Mutating a helical minibinder against a DUF2218 protein

The target was a DUF2218 domain-containing protein from Hyphomicrobiales.

Target sequence: MPVSEARIQSEYAQRYVGQLCKHFQHKLPVEYRAGTPTATGHITFEFGSCDLVGEDEILTMRAVAETEDDLRRLEDVLARHLERFAFRDNPPIVWADAA

Starting binder sequence: SEELPPAAEEALYDALDLMFRALDLAEAGEGPEEFRRLFEEFARRFARLRRRGDVTRKALATVLRHPRENPALRRAYREAFGQ

In silico complex, binder last:
């Protein structure tokens, strides 16, 4: 299955995991574990899924989908939503295939 | 950058998430009644936060940016509020 990962430098990494999970949980299956030093999340979309880890000032988003088209769609959804919450530091979001 | 107490910061981001949920509806072209409900609650919370001094400059800028940069949000706002 196609896999992509973004590693985002931010002192707010744990907060962003929580914010993304809280946002999506009203309409999608979400597993979220708050914490310091590590926050984790898993969001299930109809077209793929994402694992989130916030630790050591790094937010890692690992997106998985059945097709490359669905993977690119999932990357776009995740990046657009993170950008909305990340207005304080506007960290760059760069995806890399992780097959 | 501006710093808020943890509880005030949480309240600010909870309020902003109401606007972001409304943005999702506007982008999908769905739910004008739900859009109105979410945006009215956002507006009430945001006004309260502003009175307390709990809205940072960057938060205000992001609130003002989204209507400017998102025609679907502007359209949904007009449909919901008659502007």
């Amino acid at each position: 299955m196609p896999v992509s990962e973004a590693r985002i430098q931010s002192e707010y990494a744990q907060r962003y995991v929580g914010q993304l999970c809280k946002h999506f949980q009203h309409k999608l299956p979400v597993e979220y574990r708050a914490g310091t030093p590590t926050a984790t999340g898993h969001i299930t979309f109809e077209f793929g899924s994402c694992d989130l880890v916030g630790e050591d000032e790094i937010l890692t988003m690992r997106a998985v989908a059945e097709t490359e088209d669905d993977l690119r769609r999932l990357e776009d959804v995740l990046a657009r939503h993170l950008e909305r919450f990340a207005f304080r530091d506007n960290p760059p979001i760069v995806w890399a295939d992780a097959a | 950058s501006e710093e808020l107490p943890p509880a005030a910061e949480e309240a600010l981001y909870d309020a902003l998430d109401l606007m972001f949920r409304a943005l999702d509806l506007a982008e999908a072209g769905e739910g004008p009644e739900e859009f109105r409900r979410l945006f009215e609650e956002f507006a009430r919370r945001f006004a309260r936060l502003r009175r307390r001094g709990d809205v940072t400059r960057k938060a205000l800028a992001t609130v003002l940016r989204h209507p400017r940069e998102n025609p679907a949000l502007r359209r949904a706002y007009r449909e919901a509020f008659g502007q």

All structures and effects below came from a predictive model rather than from measurement, and real binding may differ.

The first trial put glutamine in place of Asp24, a first-helix residue of the binder that hydrogen-bonded to target His23 and His81 and formed salt bridges with Lys27 and Arg84. Computed binding went down sharply, and no reliable complex emerged. This basic patch probably needed the negative charge, the shorter side chain, or both.

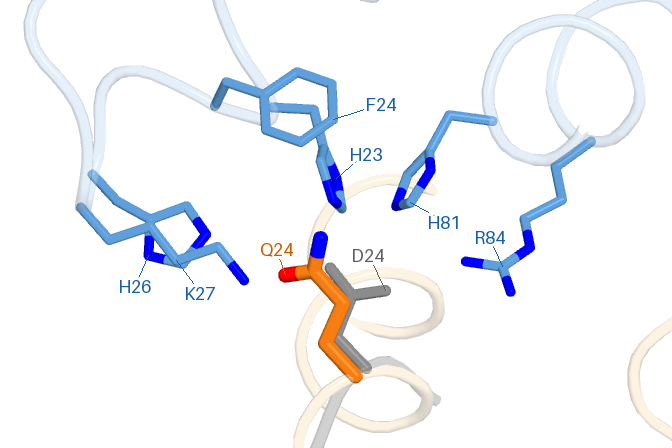
Glutamine for Asp24, overlaid on the parent pose near target His23, Lys27, His81 and Arg84, with the old side chain gray, the new orange and the target blue. These views use one predicted model apiece and draw its polar contacts as dashes; some don't hold up in repeat predictions, and the text doesn't count them.

Trial 2 placed asparagine at binder Arg21, which lay against target His23 and His26. The predicted effect was strongly negative. Asn21 hydrogen-bonded to His23 and Lys27, but binder Asp17 lost its packing on target Phe85. The new bonds apparently could not replace a long side chain covering the histidines.

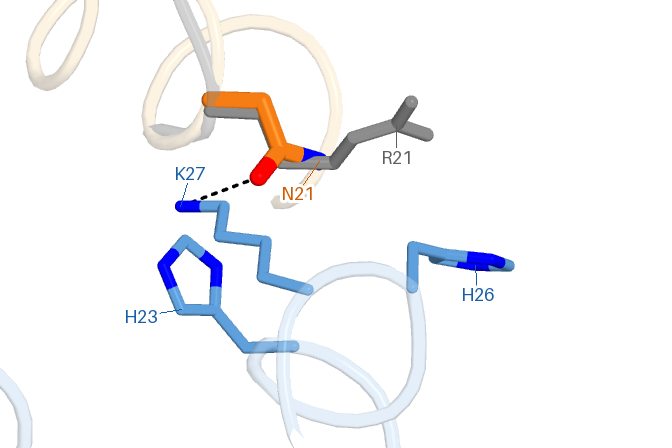
Asparagine for Arg21, near target His23, His26 and Lys27.

Trial 3 tested tryptophan in place of Tyr77, in the binder's fourth helix and without lasting target contact. This was expected to help, and the variant became the parent sequence. Trp77 also stayed clear of the target, so the contacts offered no explanation; the larger ring may have supported the binder's fold.

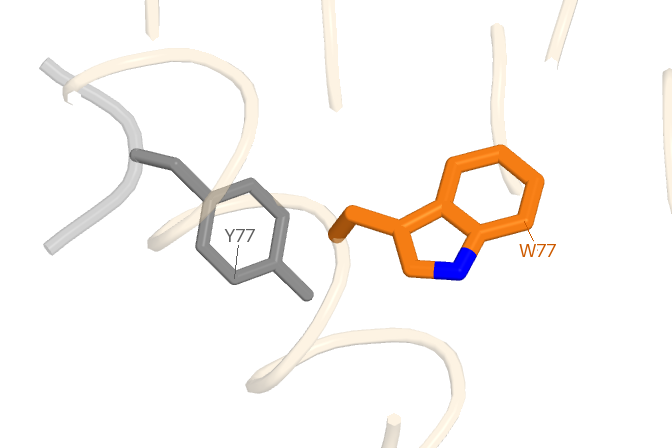
Tryptophan for Tyr77, with no target residue nearby.

Trial 4 combined glutamate for Phe20, methionine for Glu27 and glutamine for His66. Phe20 had packed on target Arg84 and Phe85, Glu27 had paired with Arg80 and Arg84, and His66 had grazed Arg84. The variant was predicted to bind far more weakly. Glu20 gained a salt bridge to Arg84 and Gln66 still grazed it, but Met27 lost steady contact. Burying a charge beside Phe85 and removing Glu27's ion pairs were both plausible costs.

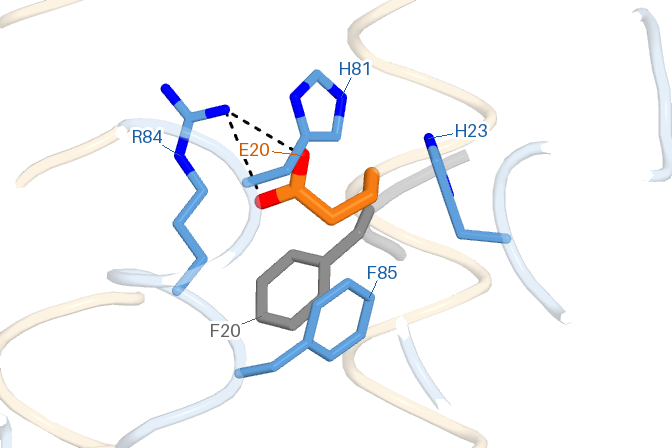
Glutamate for Phe20, near target His23, His81, Arg84 and Phe85.

Trial 5 introduced glutamine for Glu10, which brushed target Lys22, glutamate for Ala28, which had no steady contact, and serine for Thr62, which rested on target Phe87. Computed binding went up, and all three entered the parent sequence. Gln10 hydrogen-bonded to target Arg15 and Gln19, Glu28 paired with Lys27, and Ser62 stayed on Phe87. The added polar contacts, toward opposite ends of the first helix, may have been responsible.

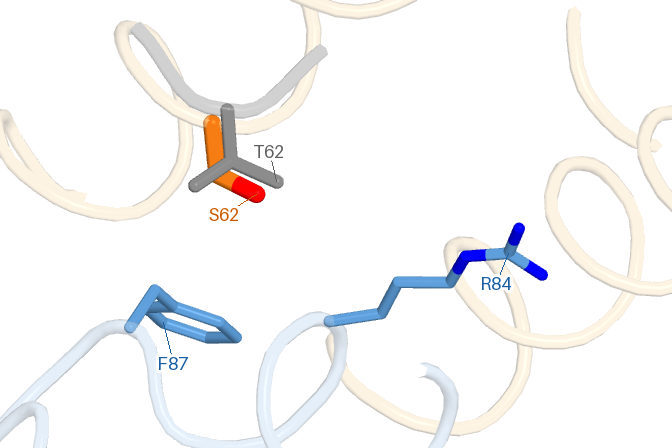
Serine for Thr62, near target Arg84 and Phe87.

Trial 6 put aspartate in place of Glu9 and glutamate in place of both Gln10 and His66. These had touched target Arg15 and Arg88, Arg15 and Gln19, and, lightly, Arg84, respectively. The predicted effect was negative. Asp9 formed salt bridges with both of its arginine neighbors and Glu66 grazed Arg84, but Glu10 merely brushed Lys22. Losing Gln10's hydrogen bonds may have outweighed any benefit from extra negative charge.

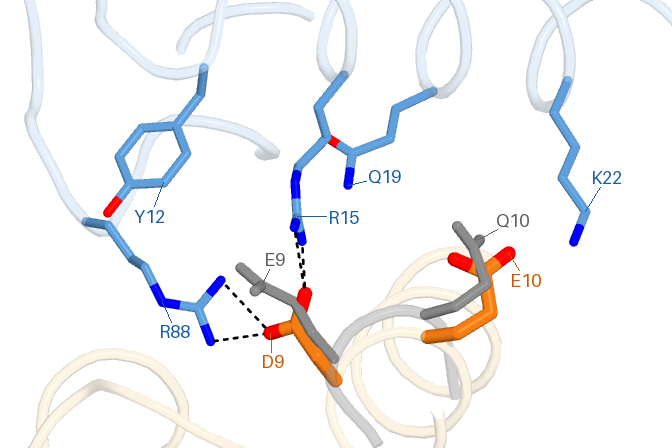
Aspartate for Glu9 and glutamate for Gln10, near target Arg15, Gln19, Lys22 and Arg88.

In trial 7, alanine replaced the hydrogen-bonding Gln10, phenylalanine replaced Tyr13, and aspartate replaced Phe20. Tyr13 had packed on target Arg15, Gln19, Phe85 and Phe87, and Phe20 on Arg84 and Phe85. Computed binding fell steeply, with no dependable pose. An acid at position 20 was again suspect, though the other mutations also removed polar groups.

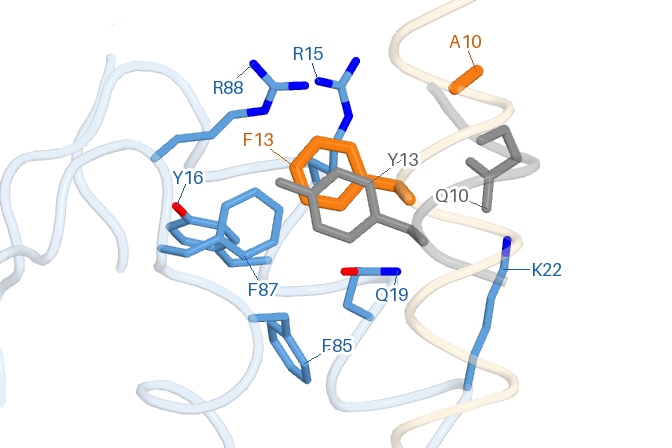
Phenylalanine for Tyr13 and alanine for Gln10, near target Arg15, Gln19, Phe85 and Phe87.

Trial 8 used methionine for Leu4, a loop residue skimming target Arg88, arginine for Gln10, the partner of target Arg15 and Gln19, and serine for Ala59, which sat against target Phe87. The set was expected to hurt considerably. Met4 changed little, Arg10 found no stable partner, Ser59 scarcely reached Phe87, and binder Lys58 released target Arg88. Repulsion from Arg15 and looser packing on the target loop could both have contributed.

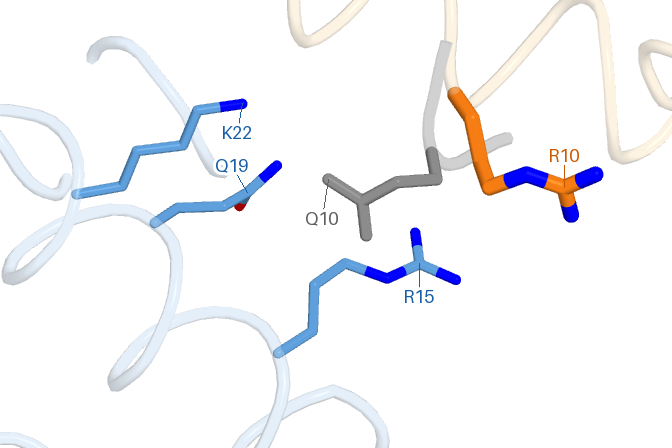
Arginine for Gln10, near target Arg15, Gln19 and Lys22.

Trial 9 put phenylalanine in place of Leu16, methionine in place of Phe20 and aspartate in place of Lys58. Leu16 had touched target Phe87, Phe20 had touched Arg84 and Phe85, and Lys58 had hydrogen-bonded to the Arg88 backbone. Much weaker binding was predicted. Phe16 additionally reached Phe85, Met20 reached His81, and Asp58 paired with Arg88, but binder Asp24 lost its salt bridge to Arg84. Reshaping the nonpolar center may have displaced the surrounding polar contacts.

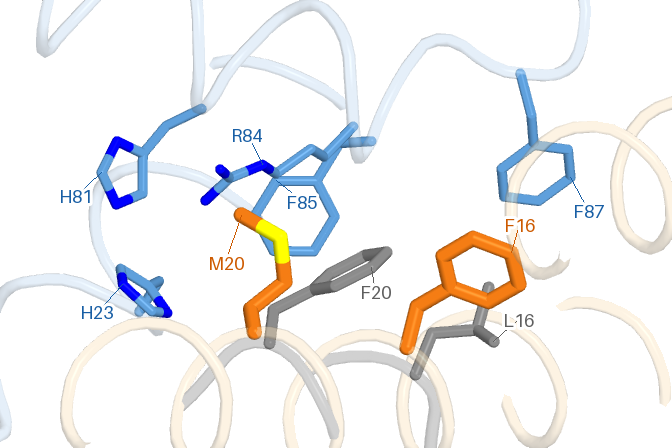
Methionine for Phe20 and phenylalanine for Leu16, near target His81, Arg84, Phe85 and Phe87.

Trial 10 restored threonine in place of Ser62, which lay on target Phe87. Computed binding was essentially unchanged, and the parent sequence kept serine. Either small residue packed on the ring, suggesting that the gain in trial 5 came from Gln10, Glu28 or both.

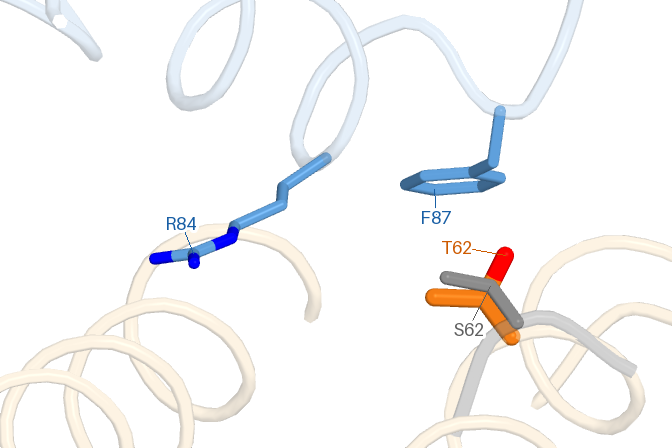
Threonine for Ser62, near target Arg84 and Phe87.

Trial 11 brought in valine for Gln10, serine for Asp17 and asparagine for Glu28. Gln10 had bonded to target Arg15 and Gln19, Asp17 had bonded to His23 and packed on Phe85, and Glu28 had paired with Lys27. The predicted effect was large and negative, and the binder could not be placed reliably. Weakening polar anchors all along the helix was a likely cause.

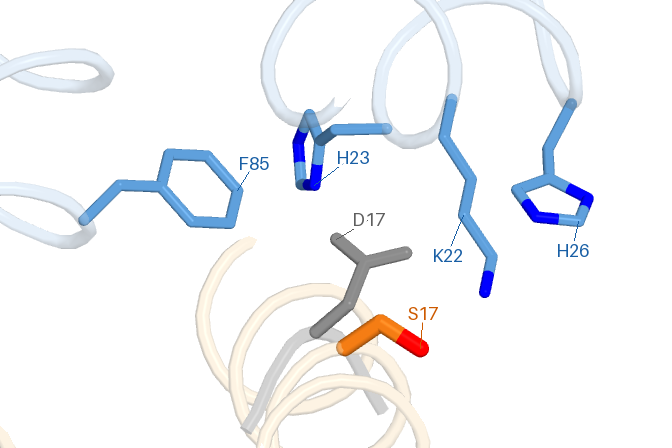
Serine for Asp17, near target Lys22, His23, His26 and Phe85.

Trial 12 again put threonine in place of Ser62, against target Phe87, now with valine for Pro67 and arginine for Gln83, neither of which had steady target contact. The variant was predicted to bind more tightly and became the parent sequence. Thr62 stayed on Phe87, and the other two remained off the interface. Since threonine alone had been neutral, the gain probably involved Val67 or Arg83. The contacts did not explain it, although removing proline may have steadied the third helix.

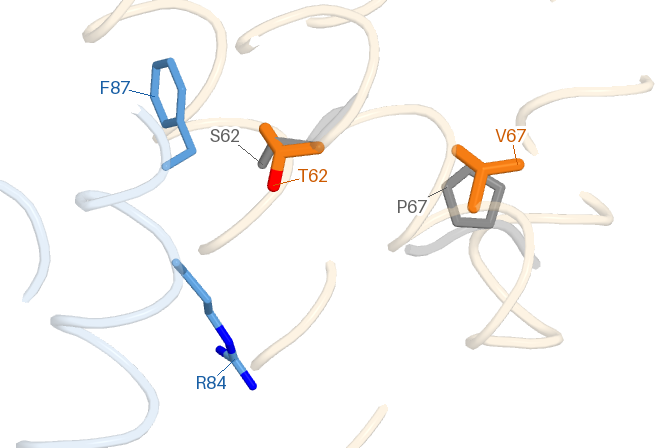
Threonine for Ser62 and valine for Pro67, with target Arg84 and Phe87.

Trial 13 tested arginine for Glu9, asparagine for Tyr13 and leucine for Asp17. Glu9 had paired with target Arg15 and Arg88, Tyr13 had packed on Arg15, Gln19 and Phe87, and Asp17 had bonded to His23. Computed binding went far down, leaving no credible pose. Charge reversal between arginines, a missing ring and a lost hydrogen bond were all possible causes.

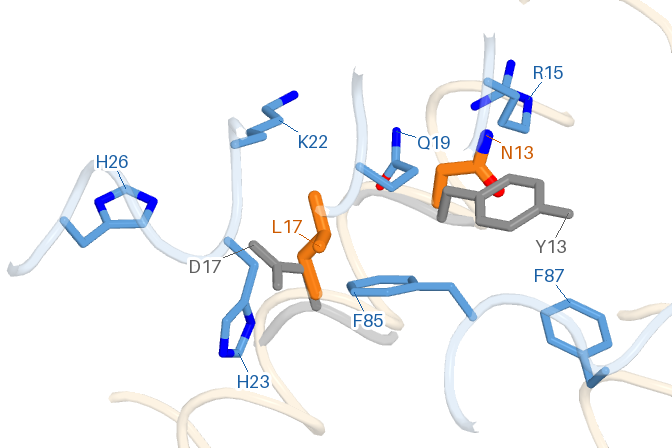
Asparagine for Tyr13 and leucine for Asp17, overlaid on the parent pose near target Arg15, Gln19, His23 and Phe87.

In trial 14, asparagine replaced Asp24, valine replaced Glu28 and glutamine replaced Arg65. Both acids had paired with target Lys27, Asp24 also with Arg84, and Arg65 with target Glu83. This was expected to hurt greatly, and the placement was again uncertain. Asparagine preserved aspartate's size, so together with trial 1 the result pointed to charge at position 24, though the other lost ion pairs could also have mattered.

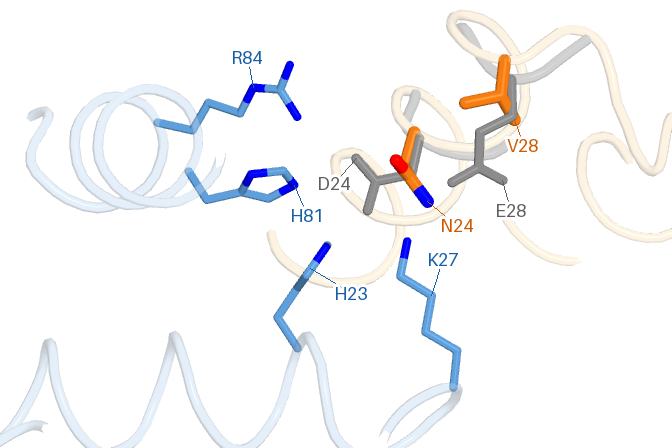
Asparagine for Asp24 and valine for Glu28, overlaid on the parent pose near target His23, Lys27, His81 and Arg84.

Trial 15 put glutamate in place of Ala59, the third-helix residue against target Phe87. The predicted effect was strongly negative. Glu59 still touched Phe87 and gained a salt bridge to Arg88, but binder Glu9 and Gln10 lost contacts with target Arg15, and Asp17 left Phe85. The larger, charged side chain probably shifted the binder's seating.

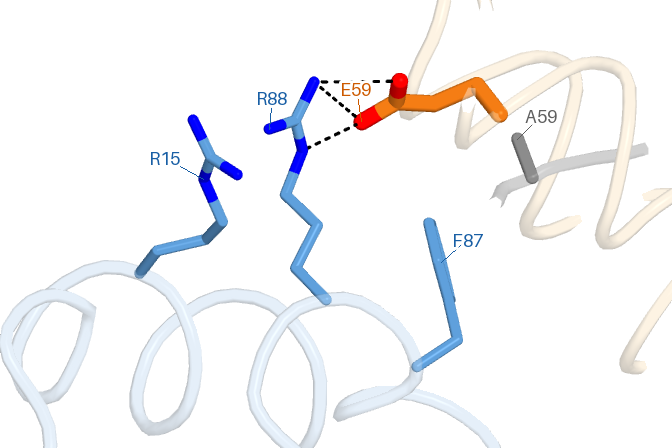
Glutamate for Ala59, near target Arg15, Phe87 and Arg88.

Trial 16 combined lysine for Gln10, serine for Asp17 and phenylalanine for Leu23, whose target partners had been Arg15, His23 and Phe85, and Arg84, respectively. The variant was predicted to bind much more weakly. Phe23 still packed on Arg84, but Lys10 had no lasting contact and Ser17 only skimmed Phe85. The missing hydrogen bonds to Arg15 and His23 were likely costs.

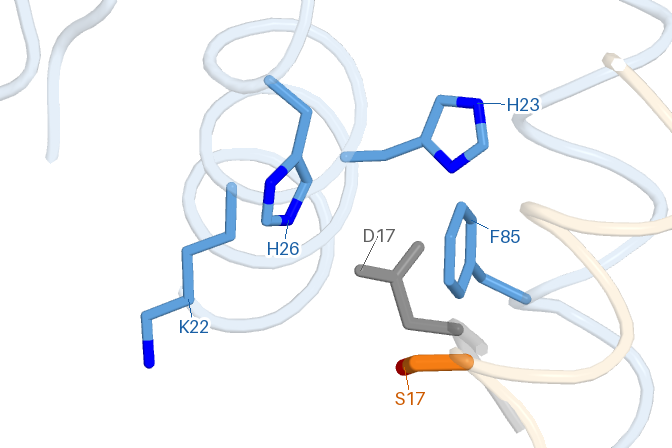
Serine for Asp17, near target Lys22, His23, His26 and Phe85.

Trial 17 introduced leucine for Gln10, valine for Lys58 and serine for His66. These had bonded to target Arg15, bonded to the Arg88 backbone and packed on Arg84, respectively. Computed binding dropped markedly. Leu10 and Ser66 lost steady contact, Val58 lay on Phe87 instead, and binder Arg65 parted from target Glu83. Nonpolar side chains apparently served poorly where hydrogen bonds had been.

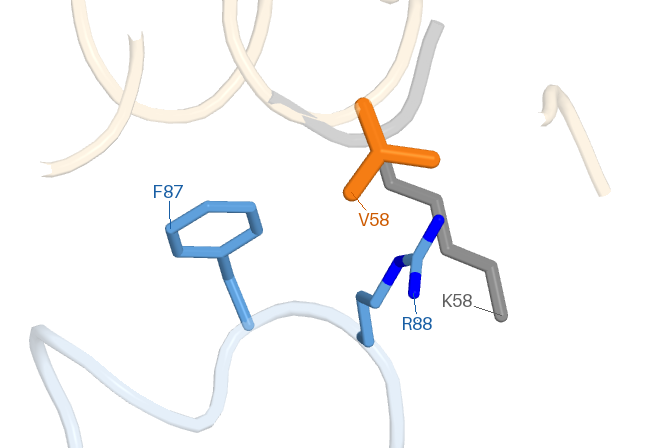
Valine for Lys58, near target Phe87 and Arg88.

Trial 18 used aspartate for Glu9, which paired with target Arg15 and Arg88, aspartate for Gly31, in a loop without steady contact, and arginine for Lys58, which bonded to the Arg88 backbone. Predicted binding stayed about level, and the parent sequence was retained. Asp9 kept its salt bridges, Asp31 remained unengaged, and Arg58 packed on Phe87 and Arg88 without the backbone bond. Preserving the charges at positions 9 and 58 may have sufficed, helped by new contacts from binder Glu2 and Tyr13 to Arg88.

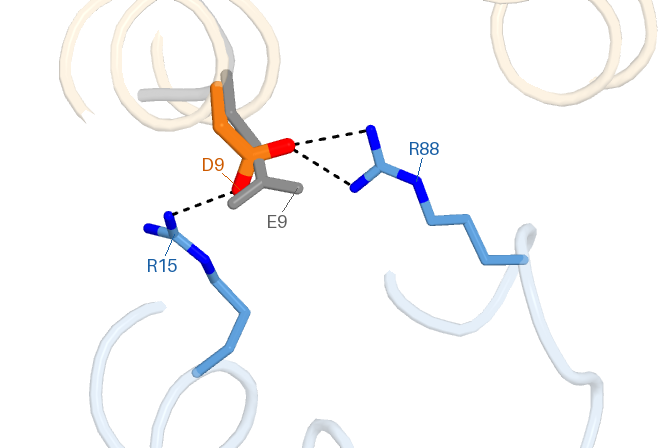
Aspartate for Glu9, near target Arg15 and Arg88.

The best design was that of trial 12, carrying Gln10, Glu28, Val67, Trp77 and Arg83. It was predicted to bind far more tightly than the starting binder, with a confidently modelled interface.

Final binder sequence: SEELPPAAEQALYDALDLMFRALDLAEEGEGPEEFRRLFEEFARRFARLRRRGDVTRKALATVLRHVRENPALRRAWREAFGR

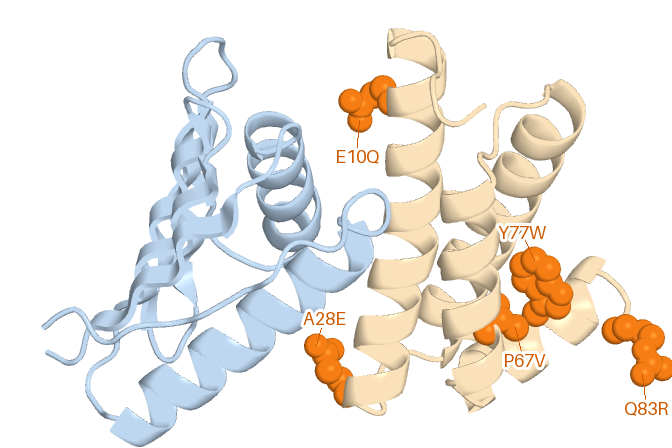
The final complex, with the target pale blue, the binder pale orange and the side chains changed from the start as orange spheres.

The predictions favored a first helix that offered acids to the target's basic surface: Asp24 for His23, Lys27, His81 and Arg84, Glu27 for Arg80 and Arg84, Glu28 for Lys27, Asp17 for His23, and either acid at position 9 for Arg15 and Arg88. They also favored neutral Gln10 beside target Arg15 and long Arg21 across target His23 and His26. Around target Phe85 and Phe87, the preferred binder residues were Tyr13, Leu16 and Phe20, with small Ala59 and serine or threonine at 62. Lysine or arginine at 58 suited the target loop, and Arg65 met target Glu83. The clearest things to avoid were neutralizing Asp24, shortening Arg21 and placing glutamate at 59. Acids at 20 and bases at 9 or 10 were also disfavored, though only tested in combinations. A new salt bridge did not pay in the predictions when existing contacts were lost with it, while some mutations away from the interface were expected to help.